# Antibody Fv designs against a DUF4926 domain-containing protein

Target, a DUF4926 domain-containing protein from Cytophagales: MEKKFKLLDTVAILKEMPQHRVLSGQVGTIVEILSDVDYEVEFSDKNGETIAEFSVSADDLLLLHHSLEYSPK

Starting Fv, with heavy and light chains each numbered sequentially: VH: EVQLQESGPSLVKPSQTLSLTCSVTGDSVTSNAWSWIRKFPGNKLEYMGYISFLGSTTYHPSLKSRISITRDTSKNQYYLQLNSVTTEDTATYYCARFTLDYWGQGTSVTVSS VL: DIVLTQSPATLSVTPGDSVSLSCRASQSVFTNLHWYQQKSHESPRLLIKYITESMSGIPSRFSGSGSGTDFTLSINSVETEDFGMYFCQQRRVRSVTFGGGTKLEIK

Here is the predicted structure of the unmutated complex.
């Protein structure tokens, strides 16, 4: 079972990254797929302005859904 | 560990196509994003472009009309083609992982008639 | 296009001196600013990623600082093995650029 994110997926970071001034739970967008396990994530403020961009391990990301969508497996 | 090694001709004539190969070991070429960088005489580095995890490419604007980056999963290699070279393309060429944490040793290419 | 301007172009020092190398970005790169060393006949070596994060095996005399558009690589007590080229680099998606470099040389 693998977890993968796609370009333009909305994600939350699961741990604090003080060196990037990003809190746990910060919302971001997948802007590049670097490997099976590493993703480039762009973080924005409430006004849509970019505040950070750096690579994150998939293990530290949670896929977010904007609406209720059930997909039976 | 990831290792990269450039290979190709050391001498290319003006107007010809420069073709270089990067051989990747310790990682799959389809499991990452991969870059080409060059260093000119005078120690100036230029980022040439990359091929993404999904196989799409992004190129330096000044090169996009004559550069191509491709990959071959069966050989675990990725490639640089630079068309219509001039003496201004004389440089040491490096392949590197997109995050630039692993570099090849570099290959010197001279463009001369 | 993000331009990184490094200064000075050449820095001549005696071993034991402490130095600071400047990198200025034409627009904010946030924390996505990295430092590389390249000695003669070697490939670039990543020293510091994300402004301040030293790579494994990098001597503690190297440190990075700065934010946004103004960044510094500091070398406390330069050693003879430190002479060579130093580059800053920013890596945002679809915009990867290097600074023009600072040559650190023996006085």
């Amino acid at each position: 079972m693998e977890k993968k994110f796609k370009l333009l997926d909305t994600v939350a970071i699961l741990k604090e990254m003080p060196q990037h001034r990003v809190l746990s739970g910060q919302v971001g967008t997948i802007v590049e797929i670097l490997s099976d396990v590493d993703y480039e994530v762009e973080f924005s403020d409430k006004n849509g302005e970019t505040i950070a961009e750096f690579s994150v391990s998939a293990d530290d990301l949670l896929l977010l859904h904007h609406s209720l969508e059930y997909s039976p497996k | 560990e990831v290792q990269l090694q450039e290979s190709g001709p050391s001498l290319v004539k003006p107007s010809q196509t420069l073709s270089l190969t990067c051989s990747v070991t310790g990682d799959s070429v389809t499991s990452n994003a991969w870059s080409w960088i060059r260093k000119f005489p005078g120690n100036k580095l230029e980022y040439m472009g990359y091929i993404s995890f999904l196989g799409s490419t992004t190129y330096h604007p000044s090169l996009k009309s004559r550069i191509s980056i491709t990959r071959d999963t069966s050989k675990n290699q990725y490639y640089l083609q630079l068309n219509s070279v001039t003496t201004e393309d004389t440089a040491t060429y490096y392949c590197a992982r997109f995050t630039l944490d692993y570099w090849g040793q570099g290959t010197s290419v001279t463009v001369s008639s | 296009d993000i331009v990184l301007t490094q200064s000075p172009a050449t820095l001549s020092v005696t071993p034991g001196d402490s130095v600071s190398l400047s990198c200025r970005a034409s627009q904010s790169v946030f924390t996505n600013l990295h430092w590389y060393q390249q000695k003669s006949h070697e490939s670039p070596r990543l020293l510091i990623k994300y402004i301040t994060e030293s790579m494994s095996g990098i001597p503690s005399r190297f440190s990075g600082s700065g934010s946004g558009t103004d960044f510094t690589l500091s070398i406390n007590s330069v050693e003879t093995e430190d002479f060579g080229m130093y580059f800053c680099q920013q890596r945002r998606v679809r915009s990867v650029t290097f600074g023009g470099g600072t040559k650190l040389e023996i006085k």

Every structure and binding outcome described here was computed rather than measured.

## Light Phe30Tyr

In the predictions, light Phe30Tyr appeared to compromise binding relative to the starting design. The CDR-L1 phenylalanine had rested against target Thr50, Ile51 and Ala52, whereas the tyrosine design could not be placed confidently. That patch may have poorly accommodated the added hydroxyl.

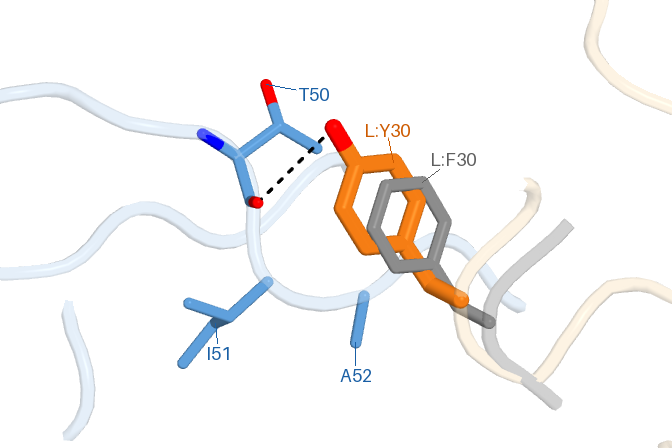
Light Phe30Tyr, with the old side chain gray, the new one orange, and target Thr50, Ile51 and Ala52 blue. Dashes in these pictures mark polar contacts in a single prediction; the text goes by what most predictions agree on, which may be fewer bonds.

## Heavy Ser52Ala

Heavy Ser52Ala was favorable for predicted binding and became part of the running best. This CDR-H2 residue only grazed target Glu32 with or without its hydroxyl, so the contacts did not explain the gain.

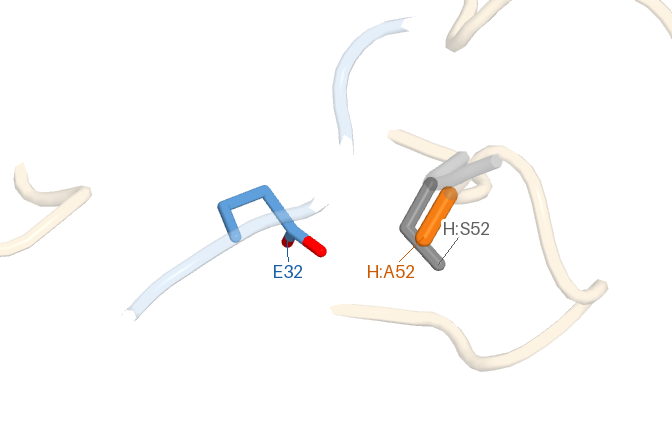
Heavy Ser52Ala beside target Glu32.

## Light Arg91Val

For the binder carrying light Arg91Val, modelled association was disfavored relative to the running best. The CDR-L3 arginine had formed a salt bridge with target Glu40, and no reliable pose emerged with valine. Losing side-chain bulk and reach may have mattered more than losing the charge.

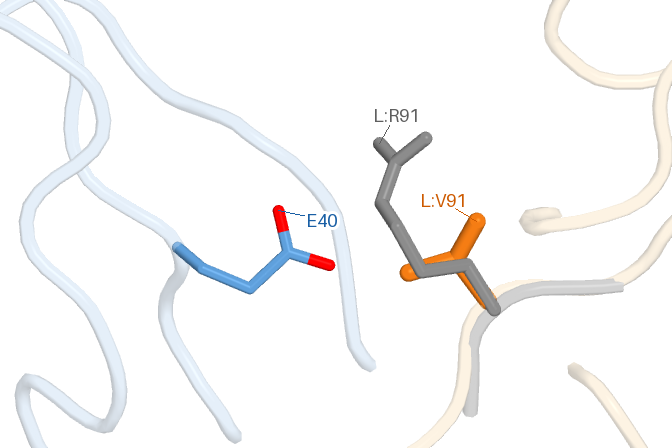
Light Arg91Val, laid onto the earlier pose, near target Glu40.

## Heavy Thr99Leu

The heavy Thr99Leu form was predicted to perform on a par with the running best and was not kept. In CDR-H3, leucine settled against target Leu34, which threonine had only brushed, but the added hydrophobic contact brought no evident benefit.

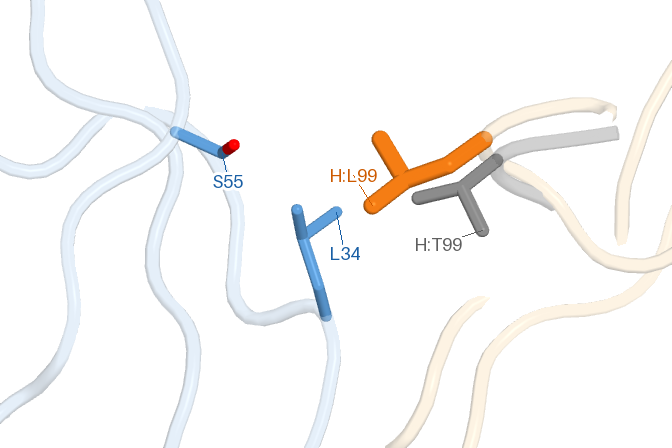
Heavy Thr99Leu with target Leu34 and Ser55.

## Light Thr31Val

In the models, light Thr31Val appeared to compromise binding severely. The CDR-L1 threonine had lain against target His20 and hydrogen-bonded to it, while the valine design's placement was uncertain. Valine has nearly the same shape, which pointed to the missing hydroxyl as the likely cause.

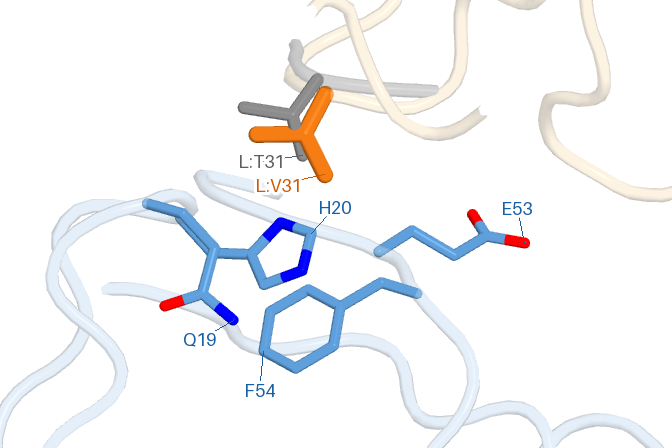
Light Thr31Val, laid onto the earlier pose, with target Gln19, His20, Glu53 and Phe54.

## Light Glu53Tyr

Light Glu53Tyr was unfavorable for computed binding. The CDR-L2 glutamate had made only glancing contact with target Gln19 and His20, yet the tyrosine design had no dependable pose. Such marginal contacts left the loss unexplained.

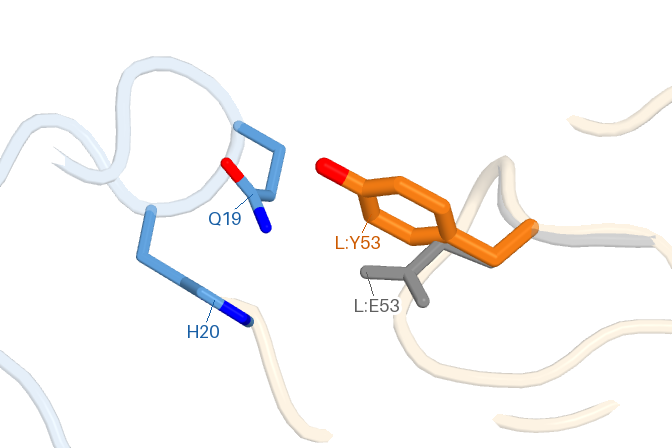
Light Glu53Tyr, laid onto the earlier pose, near target Gln19 and His20.

## Light Arg91Tyr

With light Arg91Tyr, predicted association was on par with the running best, which stayed unchanged. The salt bridge to target Glu40 dwindled to a faint contact, and light Tyr50 lost its hydrogen bond to the target Ser55 side chain. Meanwhile, light Arg92 gained a salt bridge with target Glu42 and contact with target Thr50 and Glu53. These gains, or tyrosine's bulk, may explain why it was tolerated where valine was not.

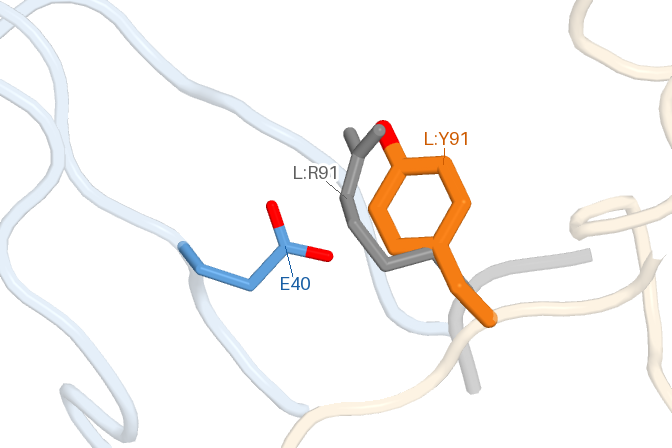
Light Arg91Tyr beside target Glu40.

## Heavy Phe53Leu and light Tyr50Leu

The form combining heavy Phe53Leu and light Tyr50Leu was predicted to perform far worse than the running best. Heavy Phe53 in CDR-H2 had touched target Lys3, Ile33, Ser35 and Asp36. Light Tyr50 in CDR-L2 had leaned on target His20 and Phe54 and hydrogen-bonded to Ser55, which a leucine side chain cannot do. The design could not be positioned reliably, and neither change could be blamed alone.

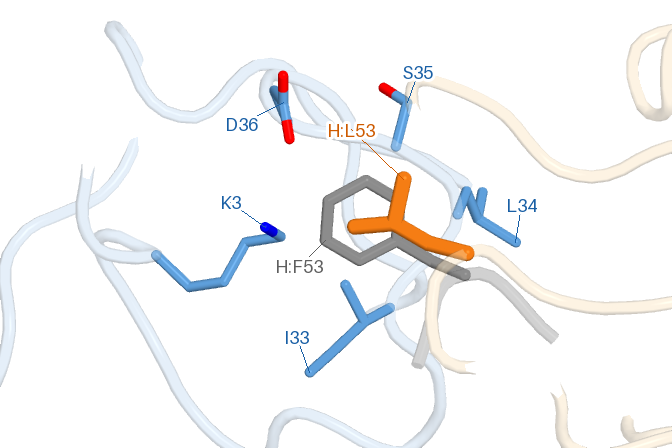
Heavy Phe53Leu with target Lys3 and Ile33 through Asp36.

## Heavy Ala33Ile

Heavy Ala33Ile appeared to weaken predicted binding greatly. The CDR-H1 alanine had shared a backbone-to-backbone hydrogen bond with target Leu34, and isoleucine yielded no trustworthy complex. Such a bond needs the main chains close together, which a bulky side chain probably hindered.

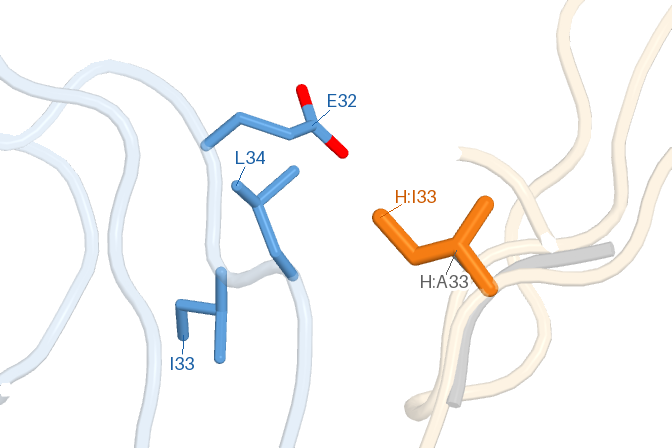
Heavy Ala33Ile with target Glu32, Ile33 and Leu34.

## Heavy Tyr50Lys

Heavy Tyr50Lys was unfavorable for modelled binding. The CDR-H2 tyrosine had pressed against target Glu32 and hydrogen-bonded to it, and lysine left the pose unresolved. A complementary charge on a flexible chain apparently could not replace the rigid ring and its hydroxyl.

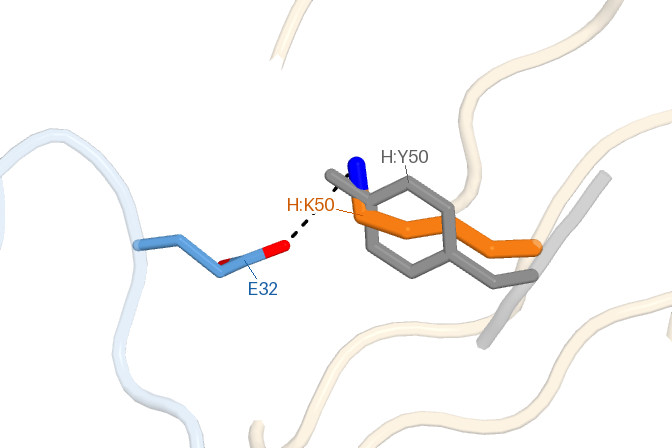
Heavy Tyr50Lys beside target Glu32.

## Heavy Phe98Ile

For the binder carrying heavy Phe98Ile, computed association was favored over the running best, and the change was carried forward. Both side chains at this CDR-H3 position met target Leu34. Elsewhere, heavy Ser31 gained a backbone-to-backbone hydrogen bond with target Asp36, and light Arg92 gained packing and a hydrogen bond with target Thr50. The smaller hydrophobic residue may have let other loops settle closer.

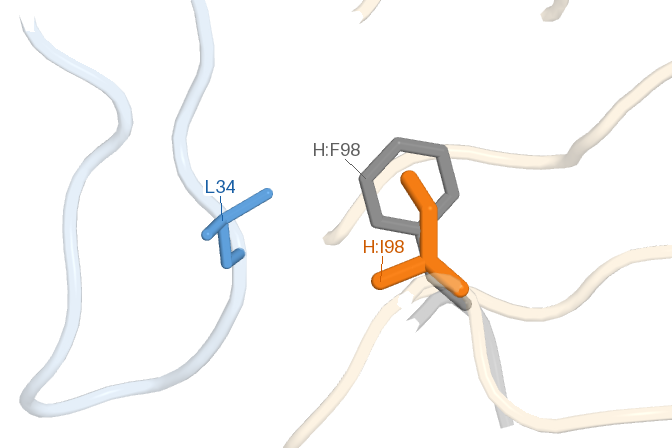
Heavy Phe98Ile beside target Leu34.

## Heavy Thr57Ala and light Val93Pro

The form with heavy Thr57Ala and light Val93Pro performed worse than the running best in the predictions. Heavy position 57 in CDR-H2 had no persistent target contact before or after. Light Val93 in CDR-L3 had contacted target Val31, Glu32 and Glu40 and hydrogen-bonded through its backbone to target Glu53, whereas proline merely skimmed that last residue. Hydrogen bonds from light Arg92 to target Thr50 and from light Arg94 to the target Val31 backbone also disappeared. Proline's lack of a backbone NH was a plausible cause, although neither change was tried alone.

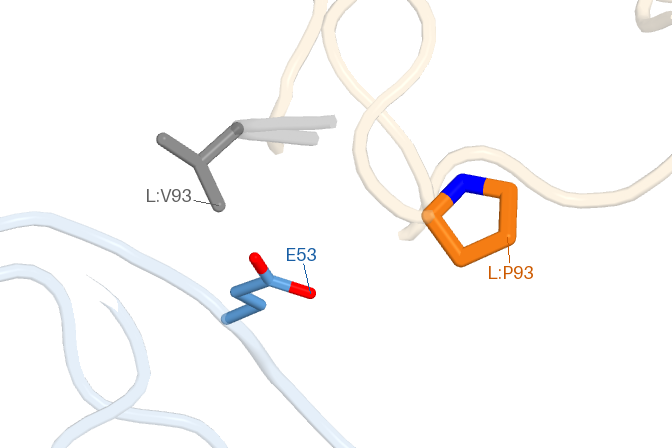
Light Val93Pro near target Glu53, with the old binder laid onto the new pose.

## Heavy Phe53Val and light Phe30Leu

Together, heavy Phe53Val and light Phe30Leu appeared to boost predicted binding greatly, giving a new running best. Heavy Val53 kept contact with target Ile33 and Ser35 while exchanging Asp36 for Lys3 and Leu34. Light Leu30 covered target Thr50, Ile51 and Ala52, as phenylalanine had.

Heavy Ser31 added a hydrogen bond to target Asp36. However, light Arg91 lost its salt bridge with target Glu40, and light Arg92 lost its salt bridge with target Glu53 and hydrogen bond to target Thr50. A better fit of the smaller side chains may have outweighed these losses, but the credit belonged to the pair.

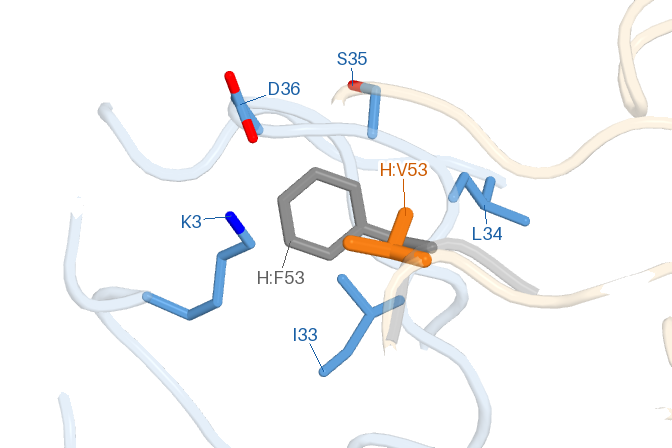
Heavy Phe53Val with target Lys3 and Ile33 through Asp36.

## Heavy Ala33Leu

Heavy Ala33Leu was strongly unfavorable for predicted binding. Leucine touched target Glu32 and Leu34, but the backbone hydrogen bond to Leu34 vanished, as did that between heavy Ser31 and target Asp36. Heavy Tyr50 and Val53 also lost their packing against target Glu32 and Ser35, respectively. As with isoleucine, extra bulk seemed to wedge the main chains apart.

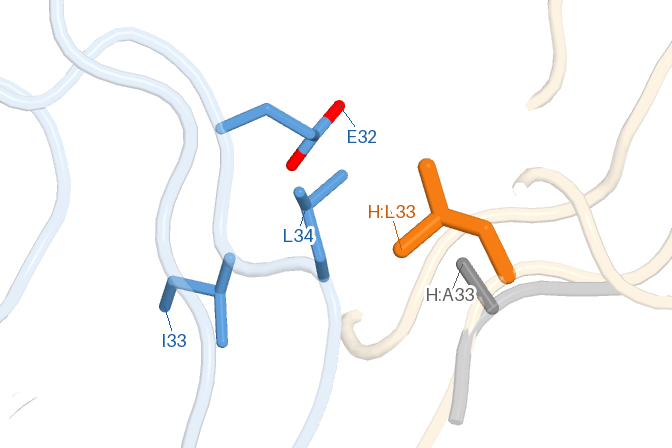
Heavy Ala33Leu with target Glu32, Ile33 and Leu34.

## Light Tyr50Lys

With light Tyr50Lys, modelled association was heavily disfavored relative to the running best. Tyrosine had sat against target His20 and Phe54 and hydrogen-bonded to the target Ser55 backbone, while lysine gave no credible pose. This aromatic patch probably suited a ring bearing a hydroxyl, consistent with the earlier design containing leucine here.

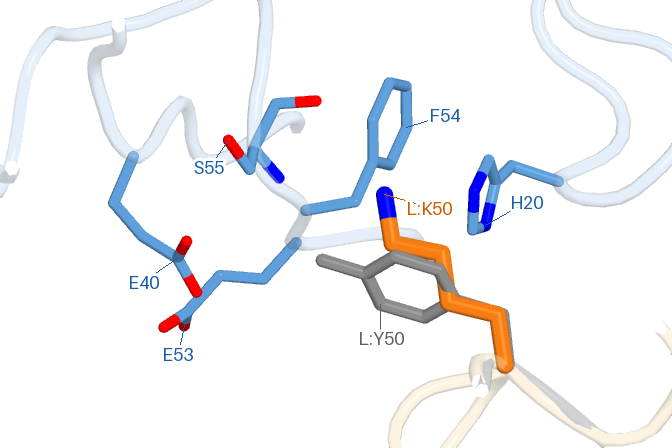
Light Tyr50Lys, laid onto the earlier pose, with target residues including His20, Phe54 and Ser55.

## Heavy Ala52Asn

The heavy Ala52Asn form was predicted to perform on a par with the running best, so alanine stayed. Asparagine turned a marginal contact with target Glu32 into close packing and a hydrogen bond. The cost of stripping water from these polar groups may have offset the new bond.

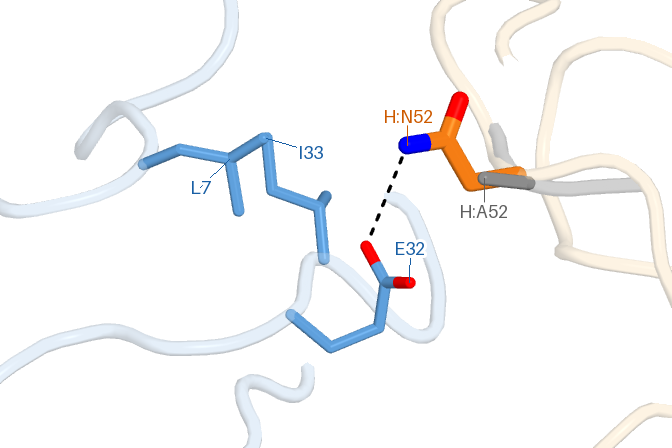
Heavy Ala52Asn with target Leu7, Glu32 and Ile33.

## Heavy Ser52Ala, Phe53Val and Phe98Ile with light Phe30Leu

The overall best design carried these four changes. Its predicted binding was far better than that of the starting design, and its interface was modelled with moderate confidence.

Final sequence: VH: EVQLQESGPSLVKPSQTLSLTCSVTGDSVTSNAWSWIRKFPGNKLEYMGYIAVLGSTTYHPSLKSRISITRDTSKNQYYLQLNSVTTEDTATYYCARITLDYWGQGTSVTVSS VL: DIVLTQSPATLSVTPGDSVSLSCRASQSVLTNLHWYQQKSHESPRLLIKYITESMSGIPSRFSGSGSGTDFTLSINSVETEDFGMYFCQQRRVRSVTFGGGTKLEIK

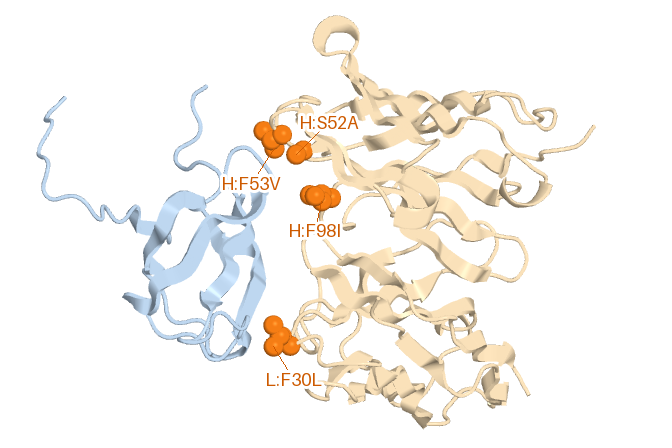
The final complex, with the target pale blue, the binder pale orange and the changed side chains as orange spheres.

On the heavy chain, the predictions favored a close approach to target Glu32 through Asp36. Heavy Ala33 and Ser31 made backbone hydrogen bonds to this stretch, and position 33 apparently needed to stay small. Heavy Tyr50 suited target Glu32 better than lysine did, and heavy Ile98 was preferred to phenylalanine beside target Leu34. Aliphatic side chains were also favored, as a pair, at heavy 53 and light 30.

On the light chain, the predictions favored the hydroxyl of Thr31 at target His20 and the ring and hydroxyl of Tyr50 at target His20, Phe54 and Ser55. Light Asn32 and the light Val93 backbone hydrogen-bonded with target Glu53, making proline at light 93 a likely liability. Light 91 accepted arginine or tyrosine, and its salt bridge appeared dispensable.

The models argued against bulk at heavy 33, replacing either chain's Tyr50, valine at light 31 or 91, and tyrosine at light 30 or 53. Extra contacts alone, as at heavy 52 and 99, did not improve predicted binding.